# Reading a nanobody interface on a STAS/SEC14 domain, one substitution at a time

## The surface under the binder

The surface covered here is built mainly from two helices of the target, with a loop beside each. It mixes greasy patches with charged residues of both signs. The target is a STAS/SEC14 domain-containing protein from Sphingobium, and the binder is a nanobody that reaches it with its three variable loops (CDR1, CDR2 and CDR3) and part of its framework. All structures and binding effects described here are computed; nobody has measured them.

Target sequence: MAKFKVTYDAMNKLLELKLEGYWSMDDFRDYEAEMTAKHVQIIKQTRYYRVLSDARDFAVQSKEVGQAFESLFDPRRGEDFGRFAILVSSALNAIQAKHVSPHANVAVFTNEKEARTWLLEKGSLPG

Starting binder sequence: DVQLVESGGGLVQPGGSLRLSCAASESIFRSFPIAWYRQGPGEQRELVAVIFPNGSTSYADSVKGRFTISRDNAKNMVYLLMSNLRPEDTAVYYCNRSPYSPWGQGTQVTVSS

A model of the two together, with the target as the first chain:
Amino acid sequence: MAKFKVTYDAMNKLLELKLEGYWSMDDFRDYEAEMTAKHVQIIKQTRYYRVLSDARDFAVQSKEVGQAFESLFDPRRGEDFGRFAILVSSALNAIQAKHVSPHANVAVFTNEKEARTWLLEKGSLPG
Amino acid sequence: DVQLVESGGGLVQPGGSLRLSCAASESIFRSFPIAWYRQGPGEQRELVAVIFPNGSTSYADSVKGRFTISRDNAKNMVYLLMSNLRPEDTAVYYCNRSPYSPWGQGTQVTVSS
Repeated sequence: MAKFKVTYDAMNKLLELKLEGYWSMDDFRDYEAEMTAKHVQIIKQTRYYRVLSDARDFAVQSKEVGQAFESLFDPRRGEDFGRFAILVSSALNAIQAKHVSPHANVAVFTNEKEARTWLLEKGSLPG
Repeated sequence: DVQLVESGGGLVQPGGSLRLSCAASESIFRSFPIAWYRQGPGEQRELVAVIFPNGSTSYADSVKGRFTISRDNAKNMVYLLMSNLRPEDTAVYYCNRSPYSPWGQGTQVTVSS
């Protein structure tokens, strides 16, 4: 059963993530490995890219997995990547997203069209 | 929280060799990809090399054949062996667990005669 899907739209320089269900740490490790492999491929073609993280079907995670996600995200480094949209179903997942969204380049949405519009705004990629 | 600490930088002549070290504060290297990045003067940070949990590696075209990334899980260390160094390899080098994880202080490599 797929716990995540990672696809890259080269036309729009947009990495699309679909996160689903309740994860073990092994699921997280597989996700991190896949994310890293995609990153390596993408930066051979571009310095910066956009990310849509679709977490609408992502369950509330264990403390261990939640902390692992937080260790991957550094709000102090927003300027080092393109826009990062986190798409959540409701307020349930907003608590986790709230604590990592203080940067201009990271935002949380409940509406997919709004997230995509924001990600694709003219001038939304650095340099 | 995993902290990665870079060391082993220094001044080296063109054509020389240097080995950088990346030490983890916790025993995690067997489970996660680890990458070396570098940032030259006035430049943006760029990926140099990555090693995955299964042992596979990937390199930037600019360093292929000259740099080797390796891992010693018993010592919680990842290394970057740099050979045939050139002035354009001058940069601060960083190791990082993920493209979005916090950056450390890095270690300076200067290639100059």

Residues are numbered sequentially along each chain, not by an antibody scheme. The first helix offers Glu32, Thr36, His39 and Val40; the second brings Ser71 and Leu72, followed by Phe73 in a loop. Each step tries one or more substitutions on the best design so far.

## CDR1 against the first helix

Would P33I be predicted to disrupt binding to the target? In the starting design, the binder's Pro33 sits in CDR1 and packs against the target's Glu32 and Thr36.

Result: Yes, binding is predicted to be badly disrupted, and Pro33 stays. The model finds no clear placement for Ile33, so there are no new contacts to read. Both side chains are nonpolar, so the change in shape may matter more than polarity.

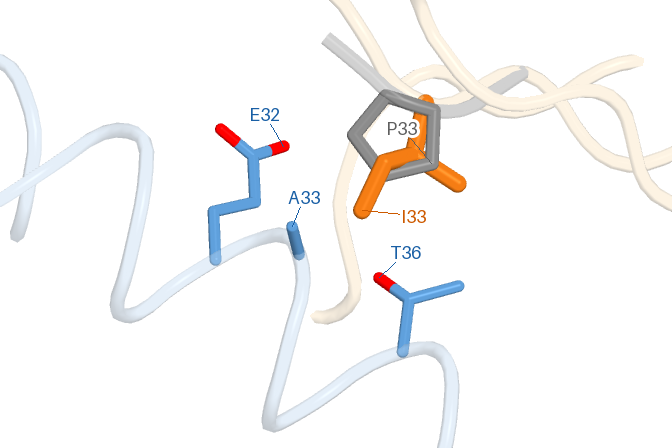
P33I laid onto the earlier design's pose, with the old side chain in gray, the new one in orange and the target's Glu32, Ala33 and Thr36 in blue. These views use one predicted model apiece and draw its polar contacts as dashes; the text goes by what most predictions agree on, which may be fewer bonds.

## CDR2 and CDR3 across the two helices

If we swap in the S58D, Y59L, P99V variant, is the binder predicted to hold onto the target any differently? In CDR2, the binder's Ser58 grazes the target's Val40 and Lys44, and Tyr59 grazes Lys44. In CDR3, Pro99 packs on His39.

Result: Not really; the predicted hold is about the same, and the best design so far is kept. Asp58 gains a salt bridge with the target's Lys44, a hydrogen bond to Gln41 and packing on Val40. Val99 still packs on His39 and adds a backbone hydrogen bond to Arg77. Elsewhere, the binder's Tyr37 loses its hydrogen bond to His39 and Ser98 its packing on Leu72, which may offset the gains.

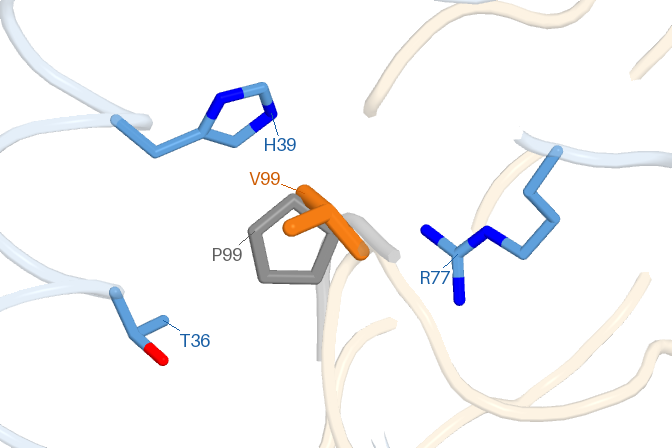
Close-up of P99V with the target's Thr36, His39 and Arg77.

Is it true, as my colleague thinks, that the Y100R variant is predicted to bind the target more poorly than the best design so far? The binder's Tyr100, in CDR3, packs among the target's Phe73, Phe81 and Phe84.

Result: Yes, your colleague is right as far as the prediction goes, and the loss is large. Tyr100 remains. Arg100 has no reliable modelled position. A likely reason is that a positive charge suits this cluster of aromatic rings poorly.

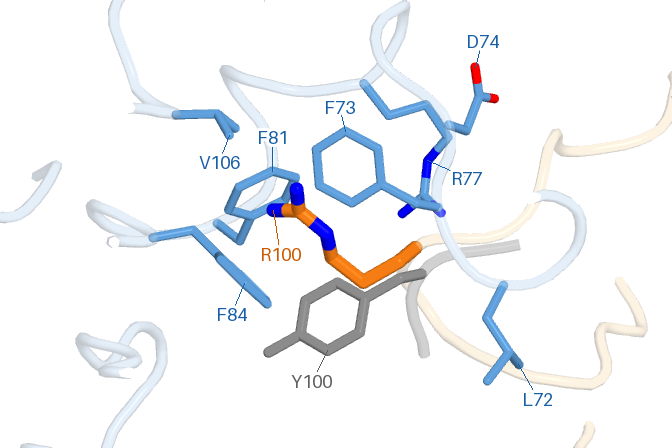
Y100R laid onto the earlier design's pose, with the target's Leu72, Phe73, Asp74, Arg77, Phe81, Phe84 and Val106.

Would S98V with Y100F be predicted to disrupt binding? The binder's Ser98 packs on the target's Leu72, while Tyr100 sits against the same three phenylalanines.

Result: Yes, a severe disruption is predicted, and neither substitution is kept. No dependable contacts emerge for Val98 or Phe100. Both changes remove a hydroxyl group, but the contacts don't explain the loss, nor can the two be separated.

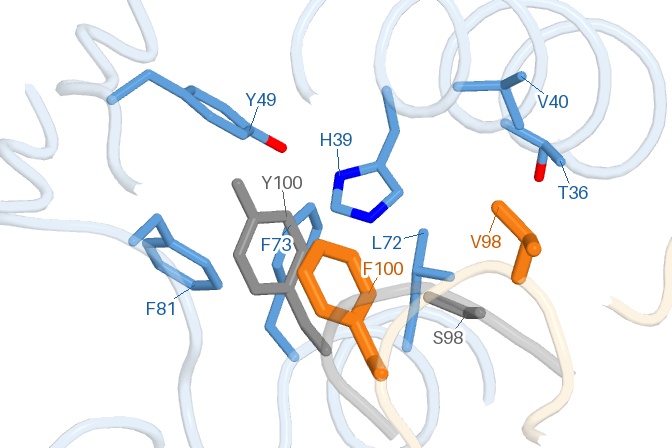
Close-up of Y100F and S98V with the target's Thr36, His39, Val40, Tyr49, Leu72, Phe73 and Phe81.

## CDR1 beside Arg29, and its CDR3 neighbors

If we swap in the S31D variant, is the binder expected to hold on any differently? The binder's Ser31, in CDR1, only brushes the target's Arg29.

Result: Yes, it is predicted to hold on better, and Asp31 is carried forward. Asp31 still only brushes Arg29, though its negative charge may favor that positive neighbor. The other changes are mixed: the binder's Ser101 now packs on the target's Leu72, while Tyr37 loses its hydrogen bond to His39 and Tyr100 its packing on Phe84.

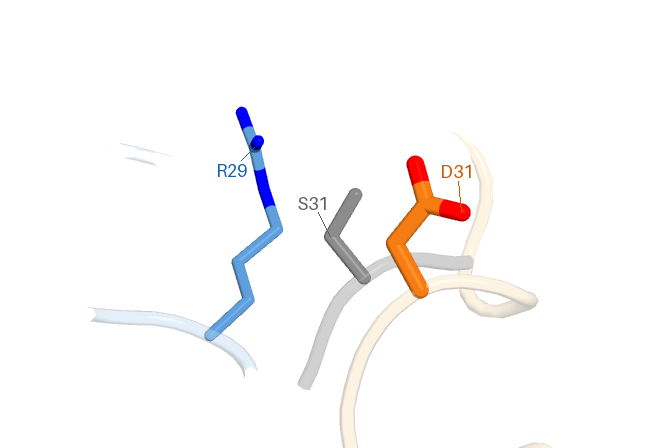
Close-up of S31D with the target's Arg29.

Is the P33G, R97H, S98R variant predicted to bind more poorly than the best design so far, as my colleague believes? The binder's Pro33 packs on the target's Glu32, Ala33 and Thr36. Arg97 packs on Glu32 and Leu72 and forms a salt bridge with Glu32. The side chain of Ser98 packs on Leu72 and hydrogen-bonds to its backbone.

Result: Yes, your colleague's view matches the prediction, by a wide margin, and all three substitutions are dropped. The new residues cannot be placed with confidence. Gly33 has no side chain to pack with, which may contribute, but the three effects remain tangled.

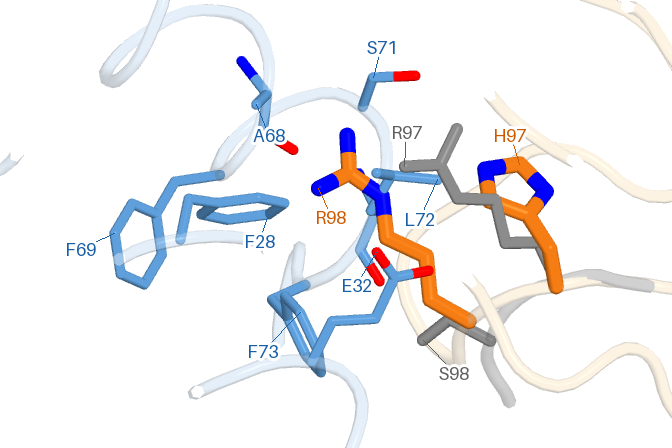
S98R and R97H laid onto the earlier design's pose, with the target's Phe28, Glu32, Ala68, Phe69, Ser71, Leu72 and Phe73.

## The tip of CDR3 and the middle of CDR2

Would Y100R with S101G be predicted to disrupt binding? With Asp31 in place, the binder's Tyr100 hydrogen-bonds to the target's Tyr49 and packs on Phe73, Gly78 and Phe81. Ser101 packs on Leu72.

Result: Yes, the model predicts a heavy loss of binding, and the pair is set aside. It offers no trustworthy contacts for Arg100 or Gly101. Placing a charge beside Phe73 and Phe81 is a plausible cause, though this step alone cannot separate the two changes.

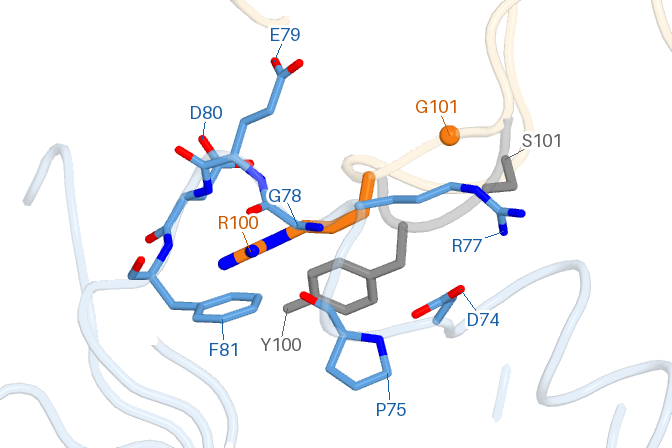
Y100R and S101G laid onto the earlier design's pose, with the target's Asp74, Pro75, Arg77, Gly78, Glu79, Asp80 and Phe81.

If F52T and S98V go in together, is the binder predicted to hold the target any differently? The binder's Phe52, in CDR2, packs on the target's Thr36 and Ala37. Ser98 keeps its packing on Leu72 and its hydrogen bond to that residue's backbone.

Result: Yes, it is predicted to lose much of its hold, so Phe52 and Ser98 remain. The interface around Thr52 and Val98 is left unresolved. Threonine is smaller than phenylalanine and has no ring, while valine's side chain cannot hydrogen-bond; either could matter.

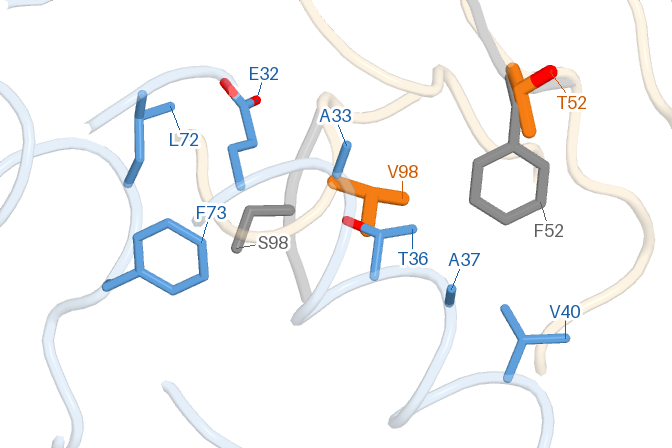
S98V and F52T laid onto the earlier design's pose, with the target's Glu32, Ala33, Thr36, Ala37, Val40, Leu72 and Phe73.

Is my colleague right that Y100R alone is predicted to bind more poorly than the best design so far? This tests position 100 with Ser101 unchanged. The binder's Tyr100 still touches the target's Tyr49, Phe73, Gly78 and Phe81.

Result: Yes, the prediction agrees, and the drop is again large. Tyr100 stays. Arg100 gets no settled position, but this substitution is enough to cause a predicted loss without S101G. The mismatch between charge and aromatic surroundings remains the likely reason.

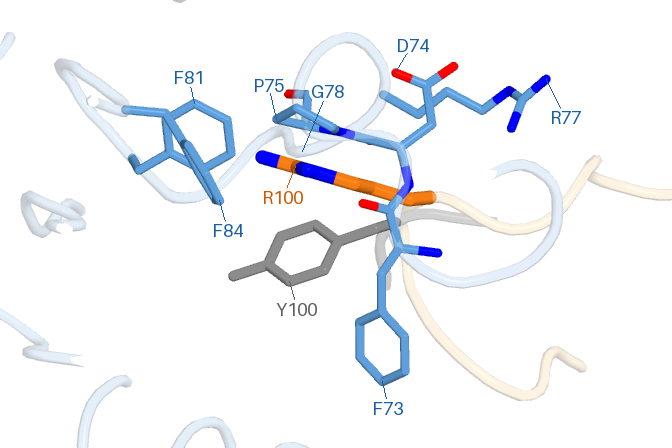
Y100R laid onto the earlier design's pose, with the target's Phe73, Asp74, Pro75, Arg77, Gly78, Phe81 and Phe84.

## The center of CDR3, with CDR1 alongside

Would P33I, S98P and P99F together be predicted to disrupt binding? The binder's Pro33 packs on the target's Glu32, Ala33 and Thr36, Ser98 contacts Leu72 through packing and a hydrogen bond, and Pro99 packs on His39.

Result: No, together they are predicted to enhance it, and all three are carried forward. The pose shifts. Ile33 keeps the contacts of Pro33, and Pro98 packs on Thr36. Phe99 packs on Met35, Thr36, His39, Leu72 and Phe81, with a backbone hydrogen bond to Arg77. Asp31 now forms a salt bridge with Arg29, although Arg97 no longer packs on Glu32. The broad ring at position 99 may help, but the gain belongs to the trio.

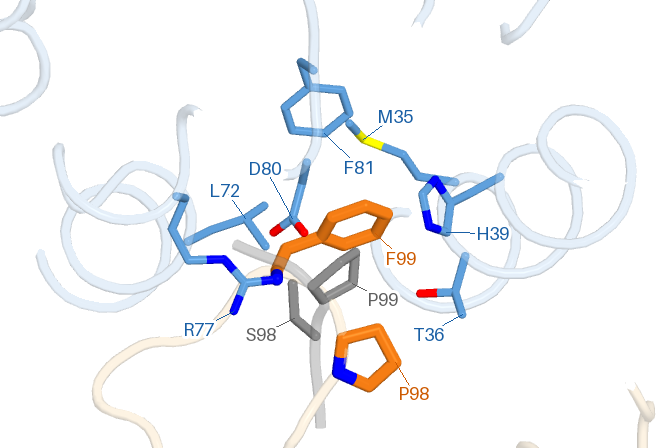
Close-up of P99F and S98P with the target's Met35, Thr36, His39, Leu72, Arg77, Asp80 and Phe81.

If we swap in F99L, is the binder expected to hold on any differently? The binder's Phe99 has the contacts just described.

Result: Yes, it is predicted to lose its hold badly, and Phe99 stays. Leu99 still packs on the target's Met35, His39, Leu72 and Phe81, and adds Phe73. It loses Thr36 and trades the bond to Arg77 for a backbone-to-backbone one with Phe73. Leucine's smaller, ringless side chain may fill the site less well, but the contacts hardly account for so large a drop.

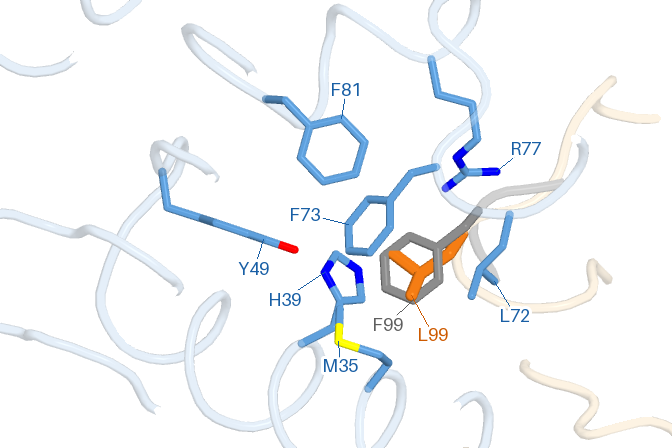
Close-up of F99L with the target's Met35, His39, Tyr49, Leu72, Phe73, Arg77 and Phe81.

Is the V50M, F99K variant predicted to be a poorer binder, as my colleague thinks? The binder's Val50, in CDR2, merely skims the target's Thr36 and Val40, while Phe99 packs into its mostly greasy site.

Result: Yes, it is predicted to be far poorer, and both substitutions are rejected. Neither Met50 nor Lys99 has a clear modelled position. Lysine's charge is a poor match for the surroundings of Phe99, though Met50 may share the blame.

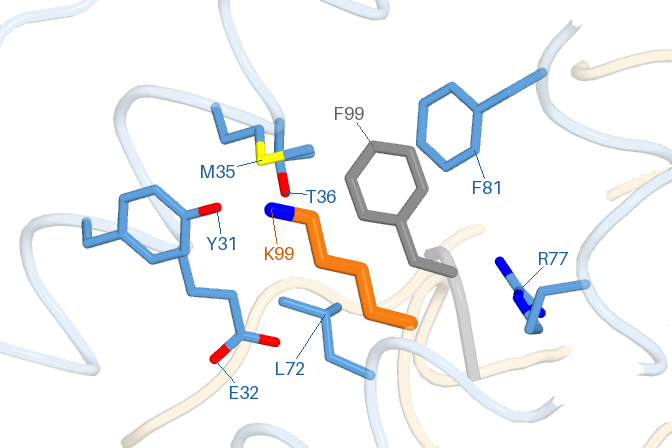
F99K laid onto the earlier design's pose, with the target's Tyr31, Glu32, Met35, Thr36, Leu72, Arg77 and Phe81.

Would I33P, P98S and Y100F be predicted to disrupt binding? The binder's Ile33 packs on the target's Glu32, Ala33 and Thr36, and Pro98 on Thr36. In the shifted pose, Tyr100 hydrogen-bonds to Glu32, packs on Glu32, Ser71 and Leu72, and makes a backbone hydrogen bond to Arg77.

Result: Yes, strong disruption is predicted, and the trio is not adopted. Pro33 keeps its contacts. Ser98 moves to Glu32 and gains a backbone bond to Arg77. Phe100 packs on Leu72, Phe73 and Phe81, losing both hydrogen bonds. Without a hydroxyl, it cannot pair with Glu32, which may be part of the cause.

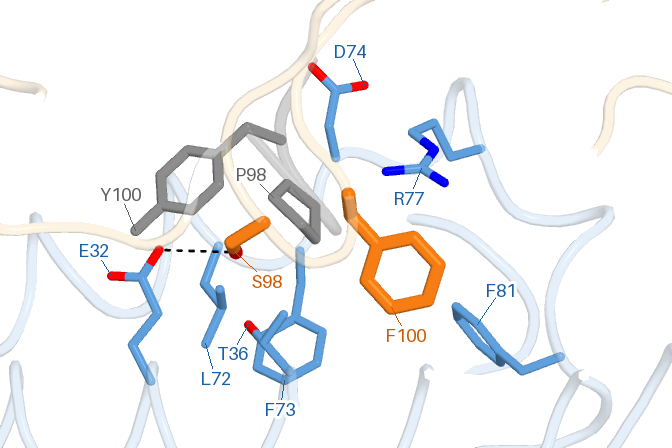
Close-up of Y100F and P98S with the target's Glu32, Thr36, Leu72, Phe73, Asp74, Arg77 and Phe81.

## CDR3 from Glu32 to Arg77, with CDR2 alongside

With F52L and Y100Q, is the binder predicted to hold the target any differently? The binder's Phe52 now packs on the target's Ala33, Thr36 and Ala37; Tyr100 sits by Glu32, Ser71 and Leu72.

Result: Yes, a large loss of hold is predicted, and neither change is kept. The new contacts cannot be read. Both substitutions remove an aromatic ring, a possible shared weakness.

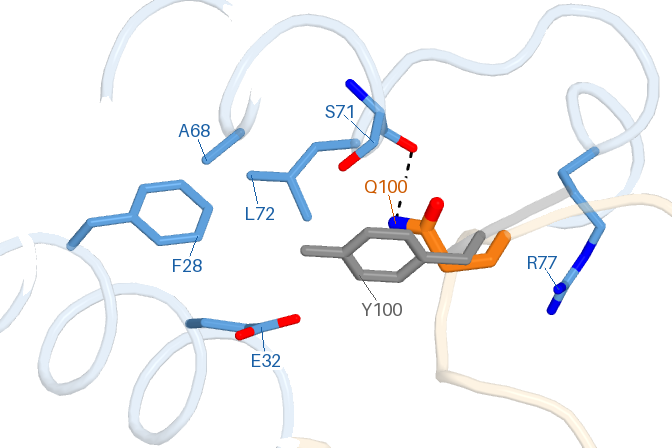
Close-up of Y100Q with the target's Phe28, Glu32, Ala68, Ser71, Leu72 and Arg77.

Is Y100R with S101G predicted to bind more poorly than the best design so far, as my colleague expects? The binder's Tyr100 has the same neighbors as in the previous step, and Ser101 packs on the target's Asp74 and Arg77.

Result: No, it is predicted to bind more strongly, and both substitutions are carried forward. Arg100 forms a salt bridge with Glu32, hydrogen-bonds to Ser71, packs on Ser71 and Leu72, and keeps the backbone bond to Arg77. Gly101 only grazes its neighbors, and Arg97 loses its salt bridge with Glu32. The same pair is predicted to fail in the earlier pose; here position 100 lies beside a negative charge, which probably suits arginine.

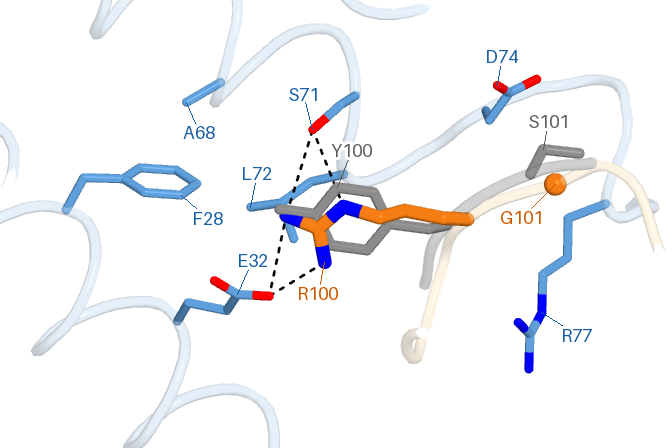
Close-up of Y100R and S101G with the target's Phe28, Glu32, Ala68, Ser71, Leu72, Asp74 and Arg77.

Would S58G with F99Y be predicted to disrupt binding? The binder's Ser58 lightly touches the target's Val40, Gln41 and Lys44. Phe99 packs on Met35, Thr36, His39, Leu72 and Phe73, with a backbone-to-backbone hydrogen bond to Asp74.

Result: Yes, binding is predicted to suffer greatly, and both residues stay as they were. No firm contacts are available for Gly58 or Tyr99. Tyrosine keeps the ring but adds a polar hydroxyl, which may sit badly in this mostly greasy site.

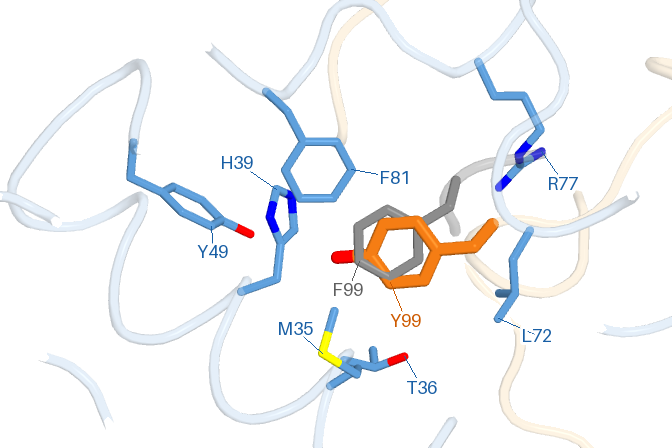
Close-up of F99Y with the target's Met35, Thr36, His39, Tyr49, Leu72, Arg77 and Phe81.

If F52P joins F99Y, is the predicted hold on the target any different? The binder's Phe52 packs on the target's Ala33, Thr36 and Ala37, and Phe99 fills the site just described.

Result: Yes, the binder is predicted to lose hold sharply, so both phenylalanines remain. The model does not settle the new arrangement. Proline lacks the ring of Phe52, and Tyr99 again brings its hydroxyl, so either may contribute.

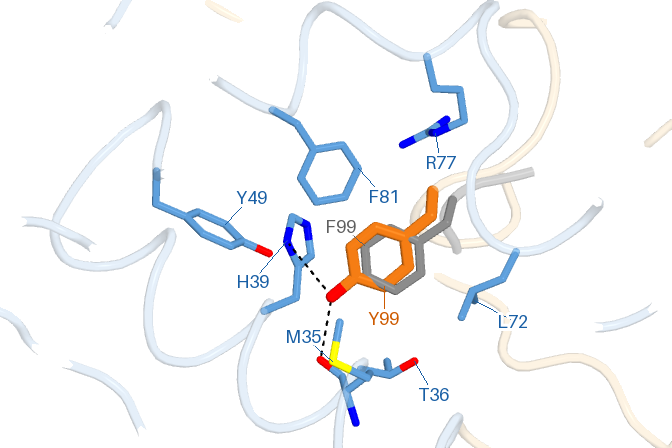
Close-up of F99Y with the target's Met35, Thr36, His39, Tyr49, Leu72, Arg77 and Phe81.

Is my colleague right that the R97F, G101L variant is predicted to bind more poorly? The binder's Arg97 makes a backbone hydrogen bond to the target's Arg77, while Gly101 grazes Asp74, Arg76 and Arg77.

Result: Yes, the prediction sides with your colleague, and the loss is large. Arg97 and Gly101 stay. Phe97 and Leu101 lack a clear placement. Two greasy side chains near charged residues could be unfavorable, but their separate effects are unknown.

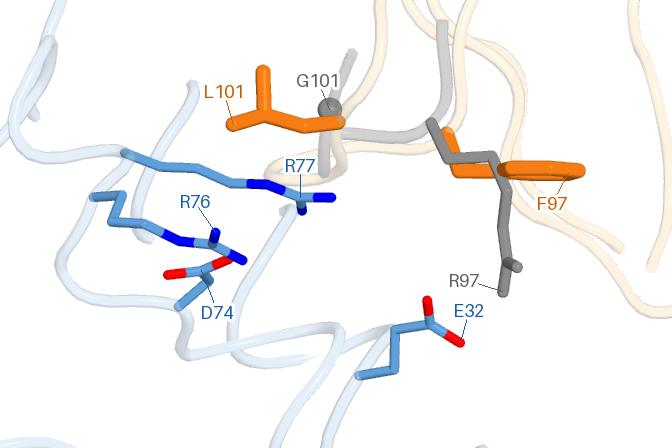
Close-up of G101L and R97F with the target's Glu32, Asp74, Arg76 and Arg77.

## What this target wants from a binder

The best design overall carries S31D, P33I, S98P, P99F, Y100R and S101G, and is predicted to bind far better than the start.

Final binder sequence: DVQLVESGGGLVQPGGSLRLSCAASESIFRDFIIAWYRQGPGEQRELVAVIFPNGSTSYADSVKGRFTISRDNAKNMVYLLMSNLRPEDTAVYYCNRPFRGPWGQGTQVTVSS

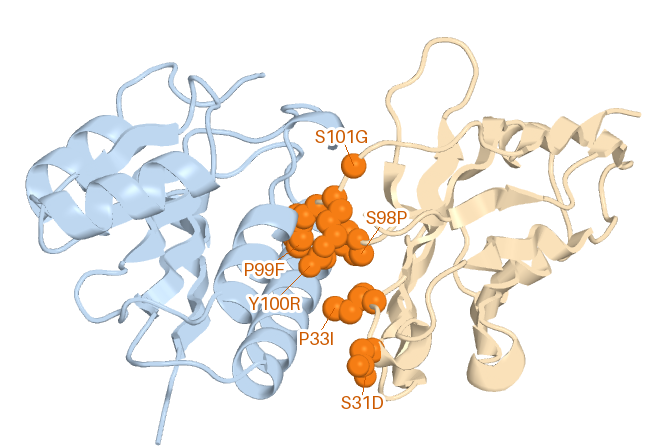
The whole final complex, with the target in pale blue, the binder in pale orange and the side chains that differ from the start as orange spheres.

The predictions favor a large, purely nonpolar aromatic at position 99, among the target's Met35, Thr36, His39, Leu72 and Phe73. Leucine is predicted to fail there alone; lysine and tyrosine do so only in combinations. Phe52 also looks worth keeping, since threonine, leucine and proline all accompany predicted losses, though never alone.

Charge should match its neighbor. Asp31 suits Arg29, and Arg100 suits Glu32, but only in the shifted pose; beside the phenylalanines, arginine is predicted to fail. Position 33 also depends on context: isoleucine alone is predicted to lose in the starting design, yet belongs to the favored trio with Pro98 and Phe99.

Near Arg77, the predictions favor keeping Arg97 and a small Gly101, with the caveat that their replacements are tested together. The broad lesson is to avoid charge in the greasy center, avoid shrinking its aromatic rings, and reconsider old failures when the pose changes.